# Reading a binder's edits against a winged helix-turn-helix regulator

What is the target? It is a winged helix-turn-helix transcriptional regulator from Verrucomicrobiales, possibly one domain of it. Proteins of this family typically bind DNA.

The target chain reads: MAFAKTEQFDPEIIEMATFASALSHPARITLLKYLLDHPDCRCSELVDTLPLSQPSCSRHLAELRKAGLVEGSQMGNEVRYHLKSERIKRFCDAFHCTLNP

The binder is a 93-residue minibinder, and it starts as: MSEKEKVFEELMAINEELVKRLKEKLEEGASIEEMFLYAWAVIGYAIILHEFEMGKIDSEKAIEELIELLAKIKDKVVEELRERLEEILNRVS

Structure prediction before any mutation:
Amino acid sequence: MAFAKTEQFDPEIIEMATFASALSHPARITLLKYLLDHPDCRCSELVDTLPLSQPSCSRHLAELRKAGLVEGSQMGNEVRYHLKSERIKRFCDAFHCTLNP
Amino acid sequence: MSEKEKVFEELMAINEELVKRLKEKLEEGASIEEMFLYAWAVIGYAIILHEFEMGKIDSEKAIEELIELLAKIKDKVVEELRERLEEILNRVS
Repeated sequence: MAFAKTEQFDPEIIEMATFASALSHPARITLLKYLLDHPDCRCSELVDTLPLSQPSCSRHLAELRKAGLVEGSQMGNEVRYHLKSERIKRFCDAFHCTLNP
Repeated sequence: MSEKEKVFEELMAINEELVKRLKEKLEEGASIEEMFLYAWAVIGYAIILHEFEMGKIDSEKAIEELIELLAKIKDKVVEELRERLEEILNRVS
């Protein structure tokens, strides 16, 4: 019986592709860099500070959240966004990038 | 629409094709070494576009860096994307 190819389900490859896809838009690079310096940020604050419309900002935050780079915490009627710093640091170490989490 | 904005949109269209190619290589079961090359290219592309959008580099410099970034990948689809970048470079030079 032939073994199933475990490389097809390698979590490192899937994580790499997921993070790369999530970081594949300059607006999302902008958001990531801003959140590095301003944790616990609302979408309204991002829209007021960055050149992003509310729908665009929400869409890009959703992409980052889906990829596990950002998490949202419900706070009353609003969601506040934080970087998942340990995952970002591990990812950046693997790529030797300048997005110092 | 300014010339900078038109160039940015053209570069974004190429970016979308590059991201599509990354996803195709994942579905094909590419090795971790191969996937690293595509992931690096996708991330590097977005970072260069960010610097261009922020005004840290001009169109010519941005496109030159994008061409070099994609040159590392032996892939017919990516070669075509690089050729489109070269056409834009000739126009803005």

Where does the binder sit? The modelled site is mostly helical, running from E12 through K33 of the target, with A94 and F95 from a later helix. Loop residues H25 and H96 to L99 complete it. Much of the surface is greasy, but E12 brings a negative charge and T30 and K33 are polar. Two binder helices, helix 1 and helix 2, cover it.

How are the answers known? Every structure and every verdict here comes from computation; nothing has been measured at the bench. Each mutant is compared with the incumbent, the best design so far.

## I32K/I47L

Both edits are in the binder's helix 2. I32 lies against the target's E12 and I13, and I47 against I29. Does I32K/I47L strengthen or weaken the predicted complex with the target?

It strengthens it, by prediction, and both edits carry forward. K32 keeps its two neighbours and adds a salt bridge to E12, while L47 stays on I29. The likely gain is a positive charge facing a negative one, though the two edits are not separated.

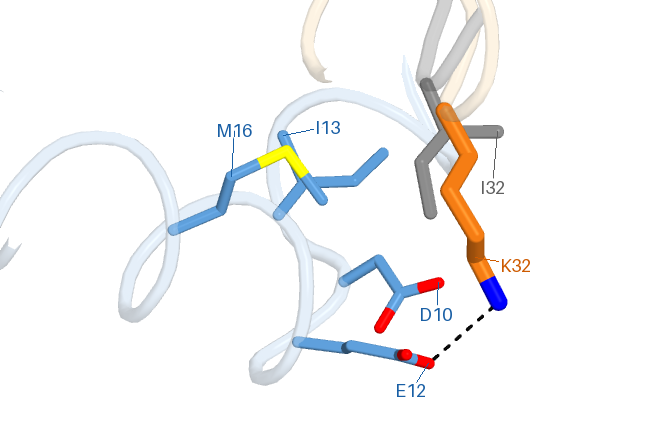
I32K beside the target's D10, E12, I13 and M16, with the old side chain in gray, the new one in orange and the target's residues in blue. Here and below, any dashes link polar atoms that lie close in one sampled model; the text counts only contacts that most of the models share.

## W40R

The incumbent's W40, in helix 2, lies against the target's F95. Does W40R make this mutant a weaker predicted binder of the target?

No, a stronger one is predicted, and R40 joins the incumbent. Yet the arginine makes only light contact with F95 and H96. The contacts do not explain the gain; perhaps a charged side chain simply suits a partly exposed spot better than a bulky aromatic one.

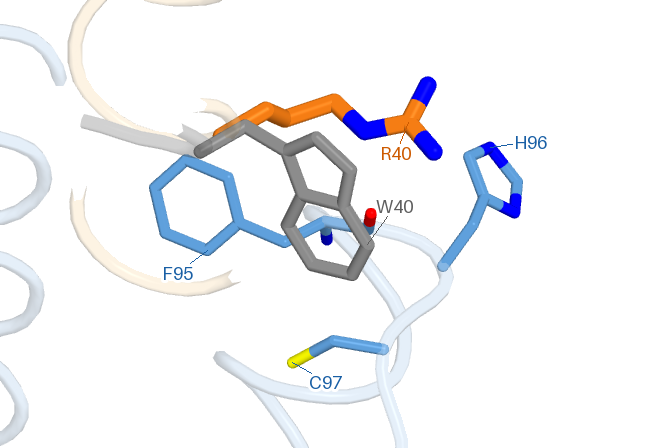
W40R beside the target's F95, H96 and C97.

## L26I/F36M

L26, in helix 1, touches the target's A17. F36, in helix 2, lies against M16 and F95. The claim: L26I/F36M is predicted to bind better than the incumbent. Agree or disagree?

Disagree; the two are predicted to be about equal, and the incumbent stays. I26 reaches F9 and I14 as well as A17, while M36 keeps F95 but loses M16. All these side chains are nonpolar, which may be why the trade comes out even.

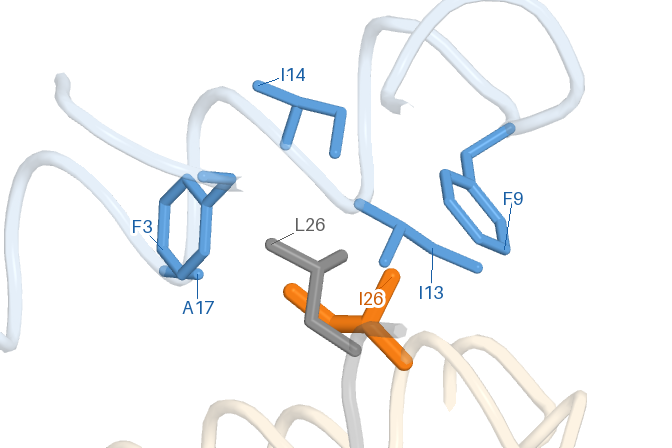
L26I beside the target's F3, F9, I13, I14 and A17.

## M12L

M12, in helix 1, rests on the target's H25 and P26. Does M12L compromise predicted binding relative to the incumbent?

No, it is predicted to match it, so the incumbent is unchanged. L12 keeps H25 but gives up P26. One greasy side chain replaces another of similar size, and this edge of the site seems to accept either.

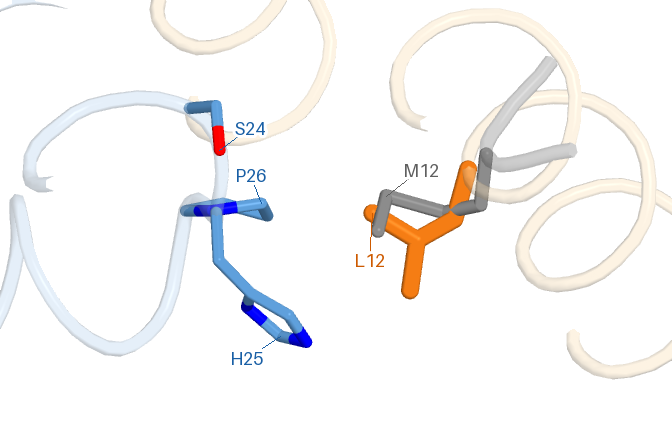
M12L beside the target's S24, H25 and P26.

## A30I

A30 sits in the loop between the binder's helices, with only a faint touch on the target's I13. Does A30I render the mutant less effective, by prediction, at binding the target?

No; it is predicted to be equally effective, and the incumbent stays. I30 still only grazes I13, although the binder's M35 now also meets M16 and A17. The added bulk apparently finds little to press against.

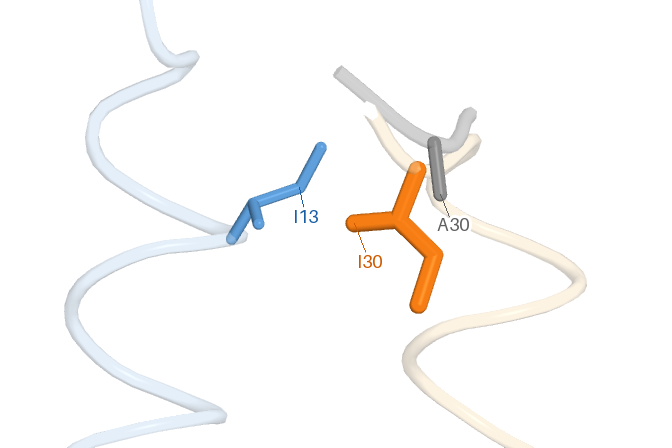
A30I beside the target's I13.

## K32Q/I43H

K32 holds its salt bridge to the target's E12 and also touches I13. I43, further along helix 2, sits among F19, A20, L23, F95 and C97. Does K32Q/I43H strengthen or weaken the predicted complex?

It weakens it, and the predicted loss is large; the incumbent stays. Q32 retains only I13, and H43 only L23 and C97. A lost charge pair and a polar ring in a greasy pocket could each contribute, but the mutant cannot say how much.

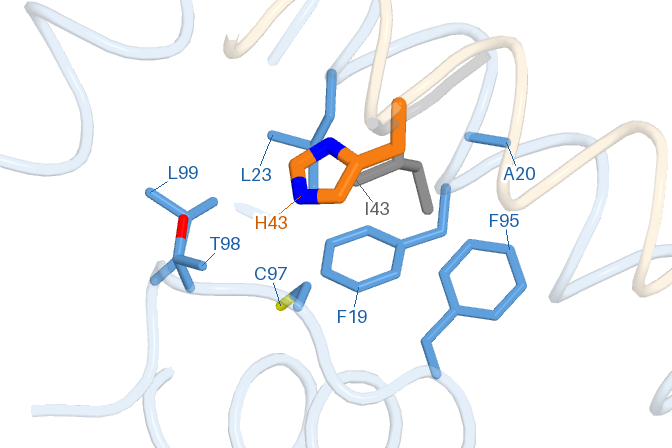
I43H beside the target's F19, A20, L23, F95, C97, T98 and L99.

## V19A/L22D/L26W

All three positions are in helix 1. V19 skims the target's S24, L22 lightly meets A17, A20 and S21, and L26 rests on A17. Does V19A/L22D/L26W make a weaker predicted binder?

Yes, weaker, and the incumbent stays. A19 still skims S24, D22 keeps only a slight touch on A20, and W26 adds F3 to A17. The binder's A46 also gains P26. A negative charge at 22 beside nonpolar residues is a plausible cost, but the three edits are not told apart.

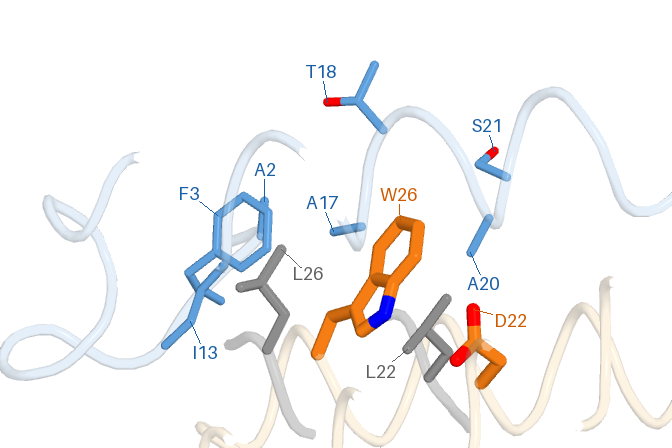
L22D and L26W beside the target's A2, F3, I13, A17, T18, A20 and S21.

## M12L/L26A

M12 again rests on the target's H25 and P26, and L26 on A17. The claim: M12L/L26A is predicted to bind better than the incumbent. Agree or disagree?

Disagree; the prediction is about equal, and the incumbent stays. L12 keeps only H25, and A26 has just a light touch on I13 and A17. Nearby, V19 gains S21, L22 gains A17 and M35 gains M16, which may make up for the smaller side chain at 26.

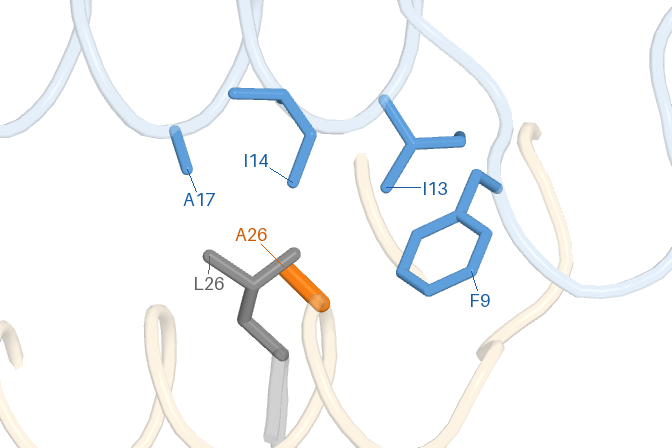
L26A beside the target's F9, I13, I14 and A17.

## F8Y/N15D/K32Q

In helix 1, F8 lies on the target's P26, and N15's side chain hydrogen-bonds to the backbone of S24. In helix 2, K32 pairs with E12 and touches I13. Does F8Y/N15D/K32Q compromise predicted binding?

Yes, severely, by prediction, and the incumbent stays. The model finds no placement it can trust, so there are no new contacts to read. Losing the charge that faces E12 is one likely cost, but all three edits change at once.

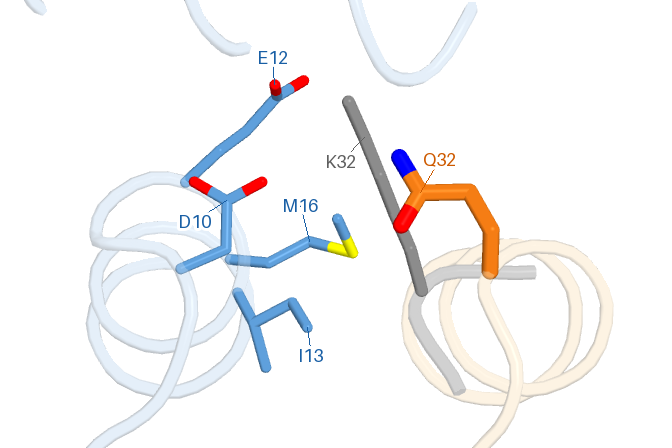
K32Q, laid onto the earlier design's pose, beside the target's D10, E12, I13 and M16.

## E27I/A46L

E27, near the end of helix 1, only grazes the target's T6. A46, in helix 2, sits against S24. Does E27I/A46L render the mutant less effective, by prediction, at binding the target?

Yes, far less effective, and the incumbent stays. No reliable pose emerges. Leucine is much larger than alanine and may crowd a close approach at 46, though E27I could share the blame.

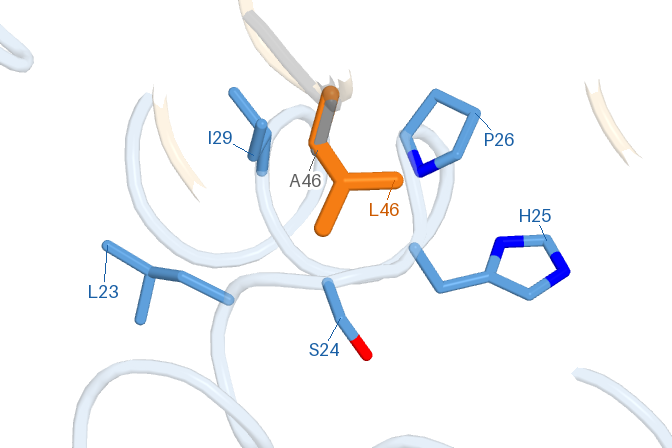
A46L, laid onto the earlier design's pose, beside the target's L23, S24, H25, P26 and I29.

## K32H/G44Q/A46G

All three positions are in helix 2. K32 pairs with the target's E12 and touches I13, G44 has no lasting contact, and A46 rests on S24. Does K32H/G44Q/A46G strengthen or weaken the predicted complex?

It strengthens it, by prediction, and all three edits carry forward. H32 hydrogen-bonds to E12 and touches I13 and M16. Q44 lightly reaches F95, H96 and C97, G46 lightly meets L23, S24 and I29, and L22 gains A17. Histidine's ability to serve both a polar and a nonpolar neighbour may help, but the credit cannot be divided.

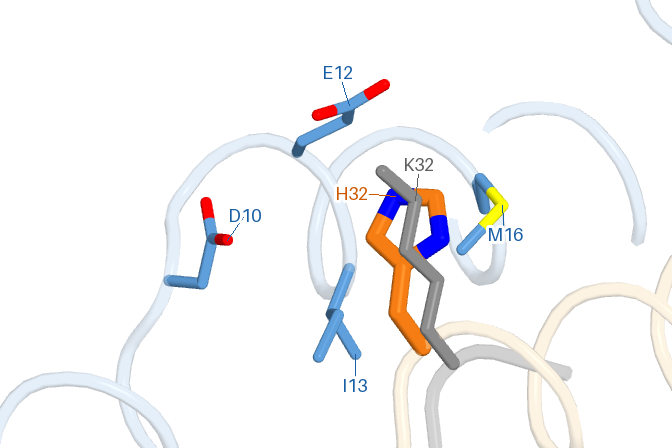
K32H beside the target's D10, E12, I13 and M16.

## F36Y/R40S/H50I

All are in helix 2. F36 meets the target's M16, A94 and F95, and R40 lies on F95. H50 touches P26, I29, T30 and K33, with a hydrogen bond to T30. Does F36Y/R40S/H50I make a weaker predicted binder?

Yes, much weaker, and the incumbent stays. The mutant has no dependable pose. Isoleucine's side chain cannot hydrogen-bond to T30, a likely cost, though the other edits may matter as much.

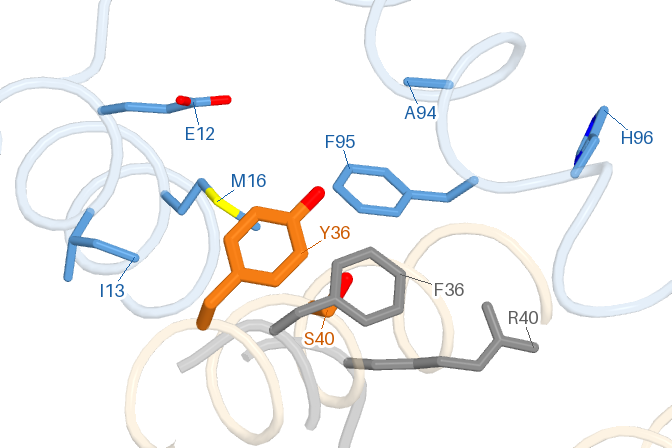
F36Y and R40S beside the target's E12, I13, M16, A94, F95 and H96.

## F8Q/F36L

F8, in helix 1, lies on the target's P26, and F36, in helix 2, on M16, A94 and F95. The claim: F8Q/F36L is predicted to bind better than the incumbent. Agree or disagree?

Disagree; it is predicted to bind worse, and the incumbent stays. Q8 loses its hold on the target, and L36 keeps M16 and F95 but not A94. A39 also loses M16, while E53 picks up P26. Giving up two aromatic rings at a greasy surface probably costs contact, with the shares unknown.

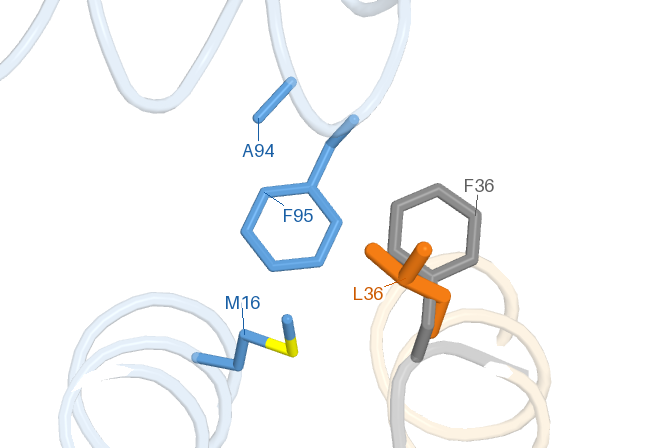
F36L beside the target's M16, A94 and F95.

## V42I/I43L

V42 rests on the target's A20 and S24, and its helix 2 neighbour I43 on F19, A20, L23, F95 and C97. Does V42I/I43L compromise predicted binding?

Yes, and the incumbent stays. I42 keeps both of its contacts, but L43 loses A20, and H32 loses its hydrogen bond and its packing with E12. The reshaped side chains may shift the helix slightly; which edit matters more is unclear.

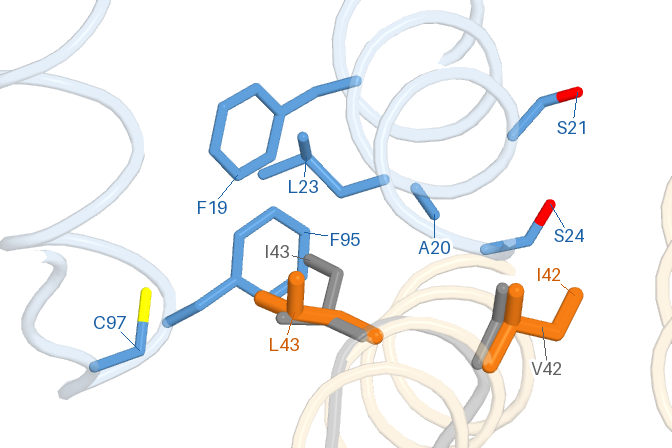
V42I and I43L beside the target's F19, A20, S21, L23, S24, F95 and C97.

## N15Y/F36K

N15's side chain hydrogen-bonds to the backbone of the target's S24, and F36 meets M16, A94 and F95. Does N15Y/F36K render the mutant less effective, by prediction, at binding the target?

Yes, far less effective, and the incumbent stays. Again no trustworthy pose appears. Lysine would put a charge among nonpolar residues, a likely penalty, but losing N15 may hurt too.

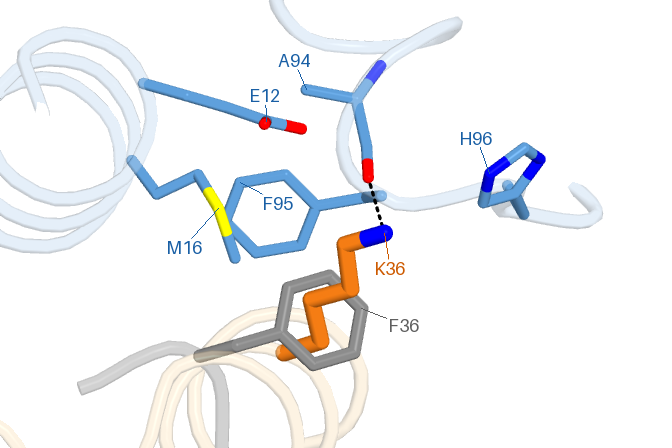
F36K beside the target's E12, M16, A94, F95 and H96.

## H32R

H32 hydrogen-bonds to the target's E12 and touches I13 and M16. Does H32R strengthen or weaken the predicted complex?

It does neither, by prediction, and the incumbent keeps H32. R32 forms salt bridges with D10 and E12 and still touches I13, but loses M16. Stronger charge pairing may be offset by the lost nonpolar contact.

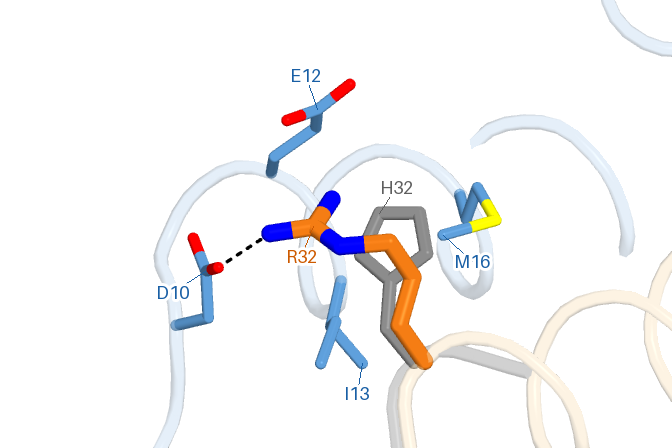
H32R beside the target's D10, E12, I13 and M16.

## I43M

I43 sits among the target's F19, A20, L23, F95 and C97. Does I43M make a weaker predicted binder?

Yes, weaker, and the incumbent stays. M43 touches the same five residues, so the contacts do not explain the loss. Methionine's greater flexibility may be part of it.

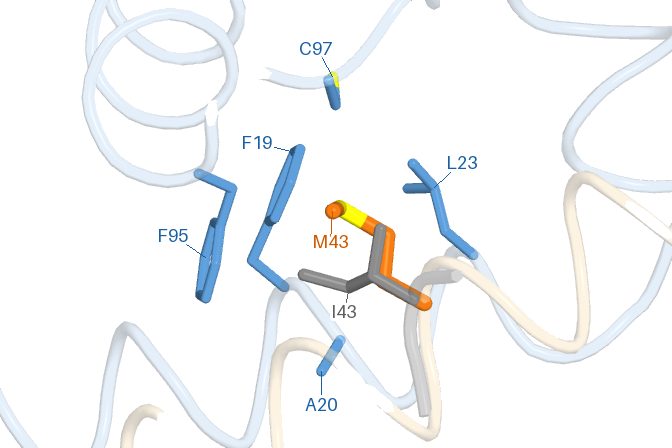
I43M beside the target's F19, A20, L23, F95 and C97.

## What does this target want from a binder?

Which design comes out best? It is the incumbent carrying I32H, W40R, G44Q, A46G and I47L, predicted to bind far better than the starting design.

The final binder reads: MSEKEKVFEELMAINEELVKRLKEKLEEGASHEEMFLYARAVIQYGLILHEFEMGKIDSEKAIEELIELLAKIKDKVVEELRERLEEILNRVS

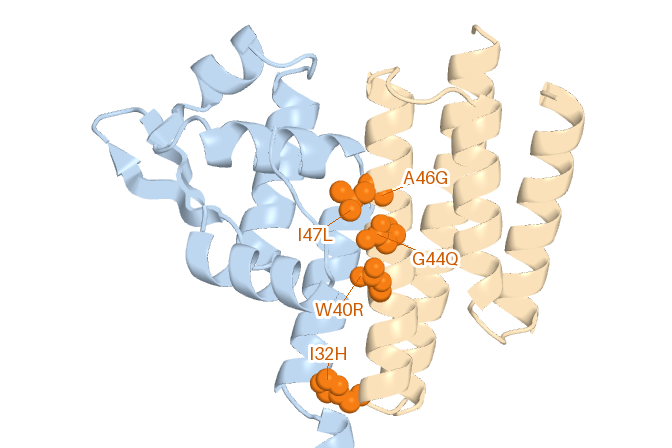
The whole final complex, with the target in pale blue, the binder in pale orange and the side chains that differ from the start as orange spheres.

Which positions carry the interface? In the predictions, position 43 gives the clearest lesson. It favors isoleucine in the pocket of F19, A20, L23, F95 and C97: methionine alone scores worse, and leucine and histidine do worse in company with other edits.

What should face E12? The predictions favor a side chain at 32 that can pair with it. Lysine and histidine each arrive in improved mutants, and arginine matches histidine. Glutamine appears only in two much weaker mutants, never alone.

Where do aromatic rings belong? Phenylalanine at 8 and 36 suits P26 and the M16, A94 and F95 patch. Methionine at 36 is tolerated alongside L26I, while leucine, tyrosine and lysine there all occur in losing combinations. At 40, by contrast, arginine alone improves on tryptophan.

Which polar contacts deserve keeping? N15 with the S24 backbone and H50 with T30 look worth holding, since the mutants that replace them fall far behind, though always with other edits.

Where is there freedom, and what is best avoided? Position 12 accepts leucine, position 30 accepts isoleucine, and 26 tolerates isoleucine or alanine in paired edits. More doubtful are a negative charge at 22 and bulk at 46, where glycine belongs to an improved mutant and leucine to a failing one. Neither has been tested alone.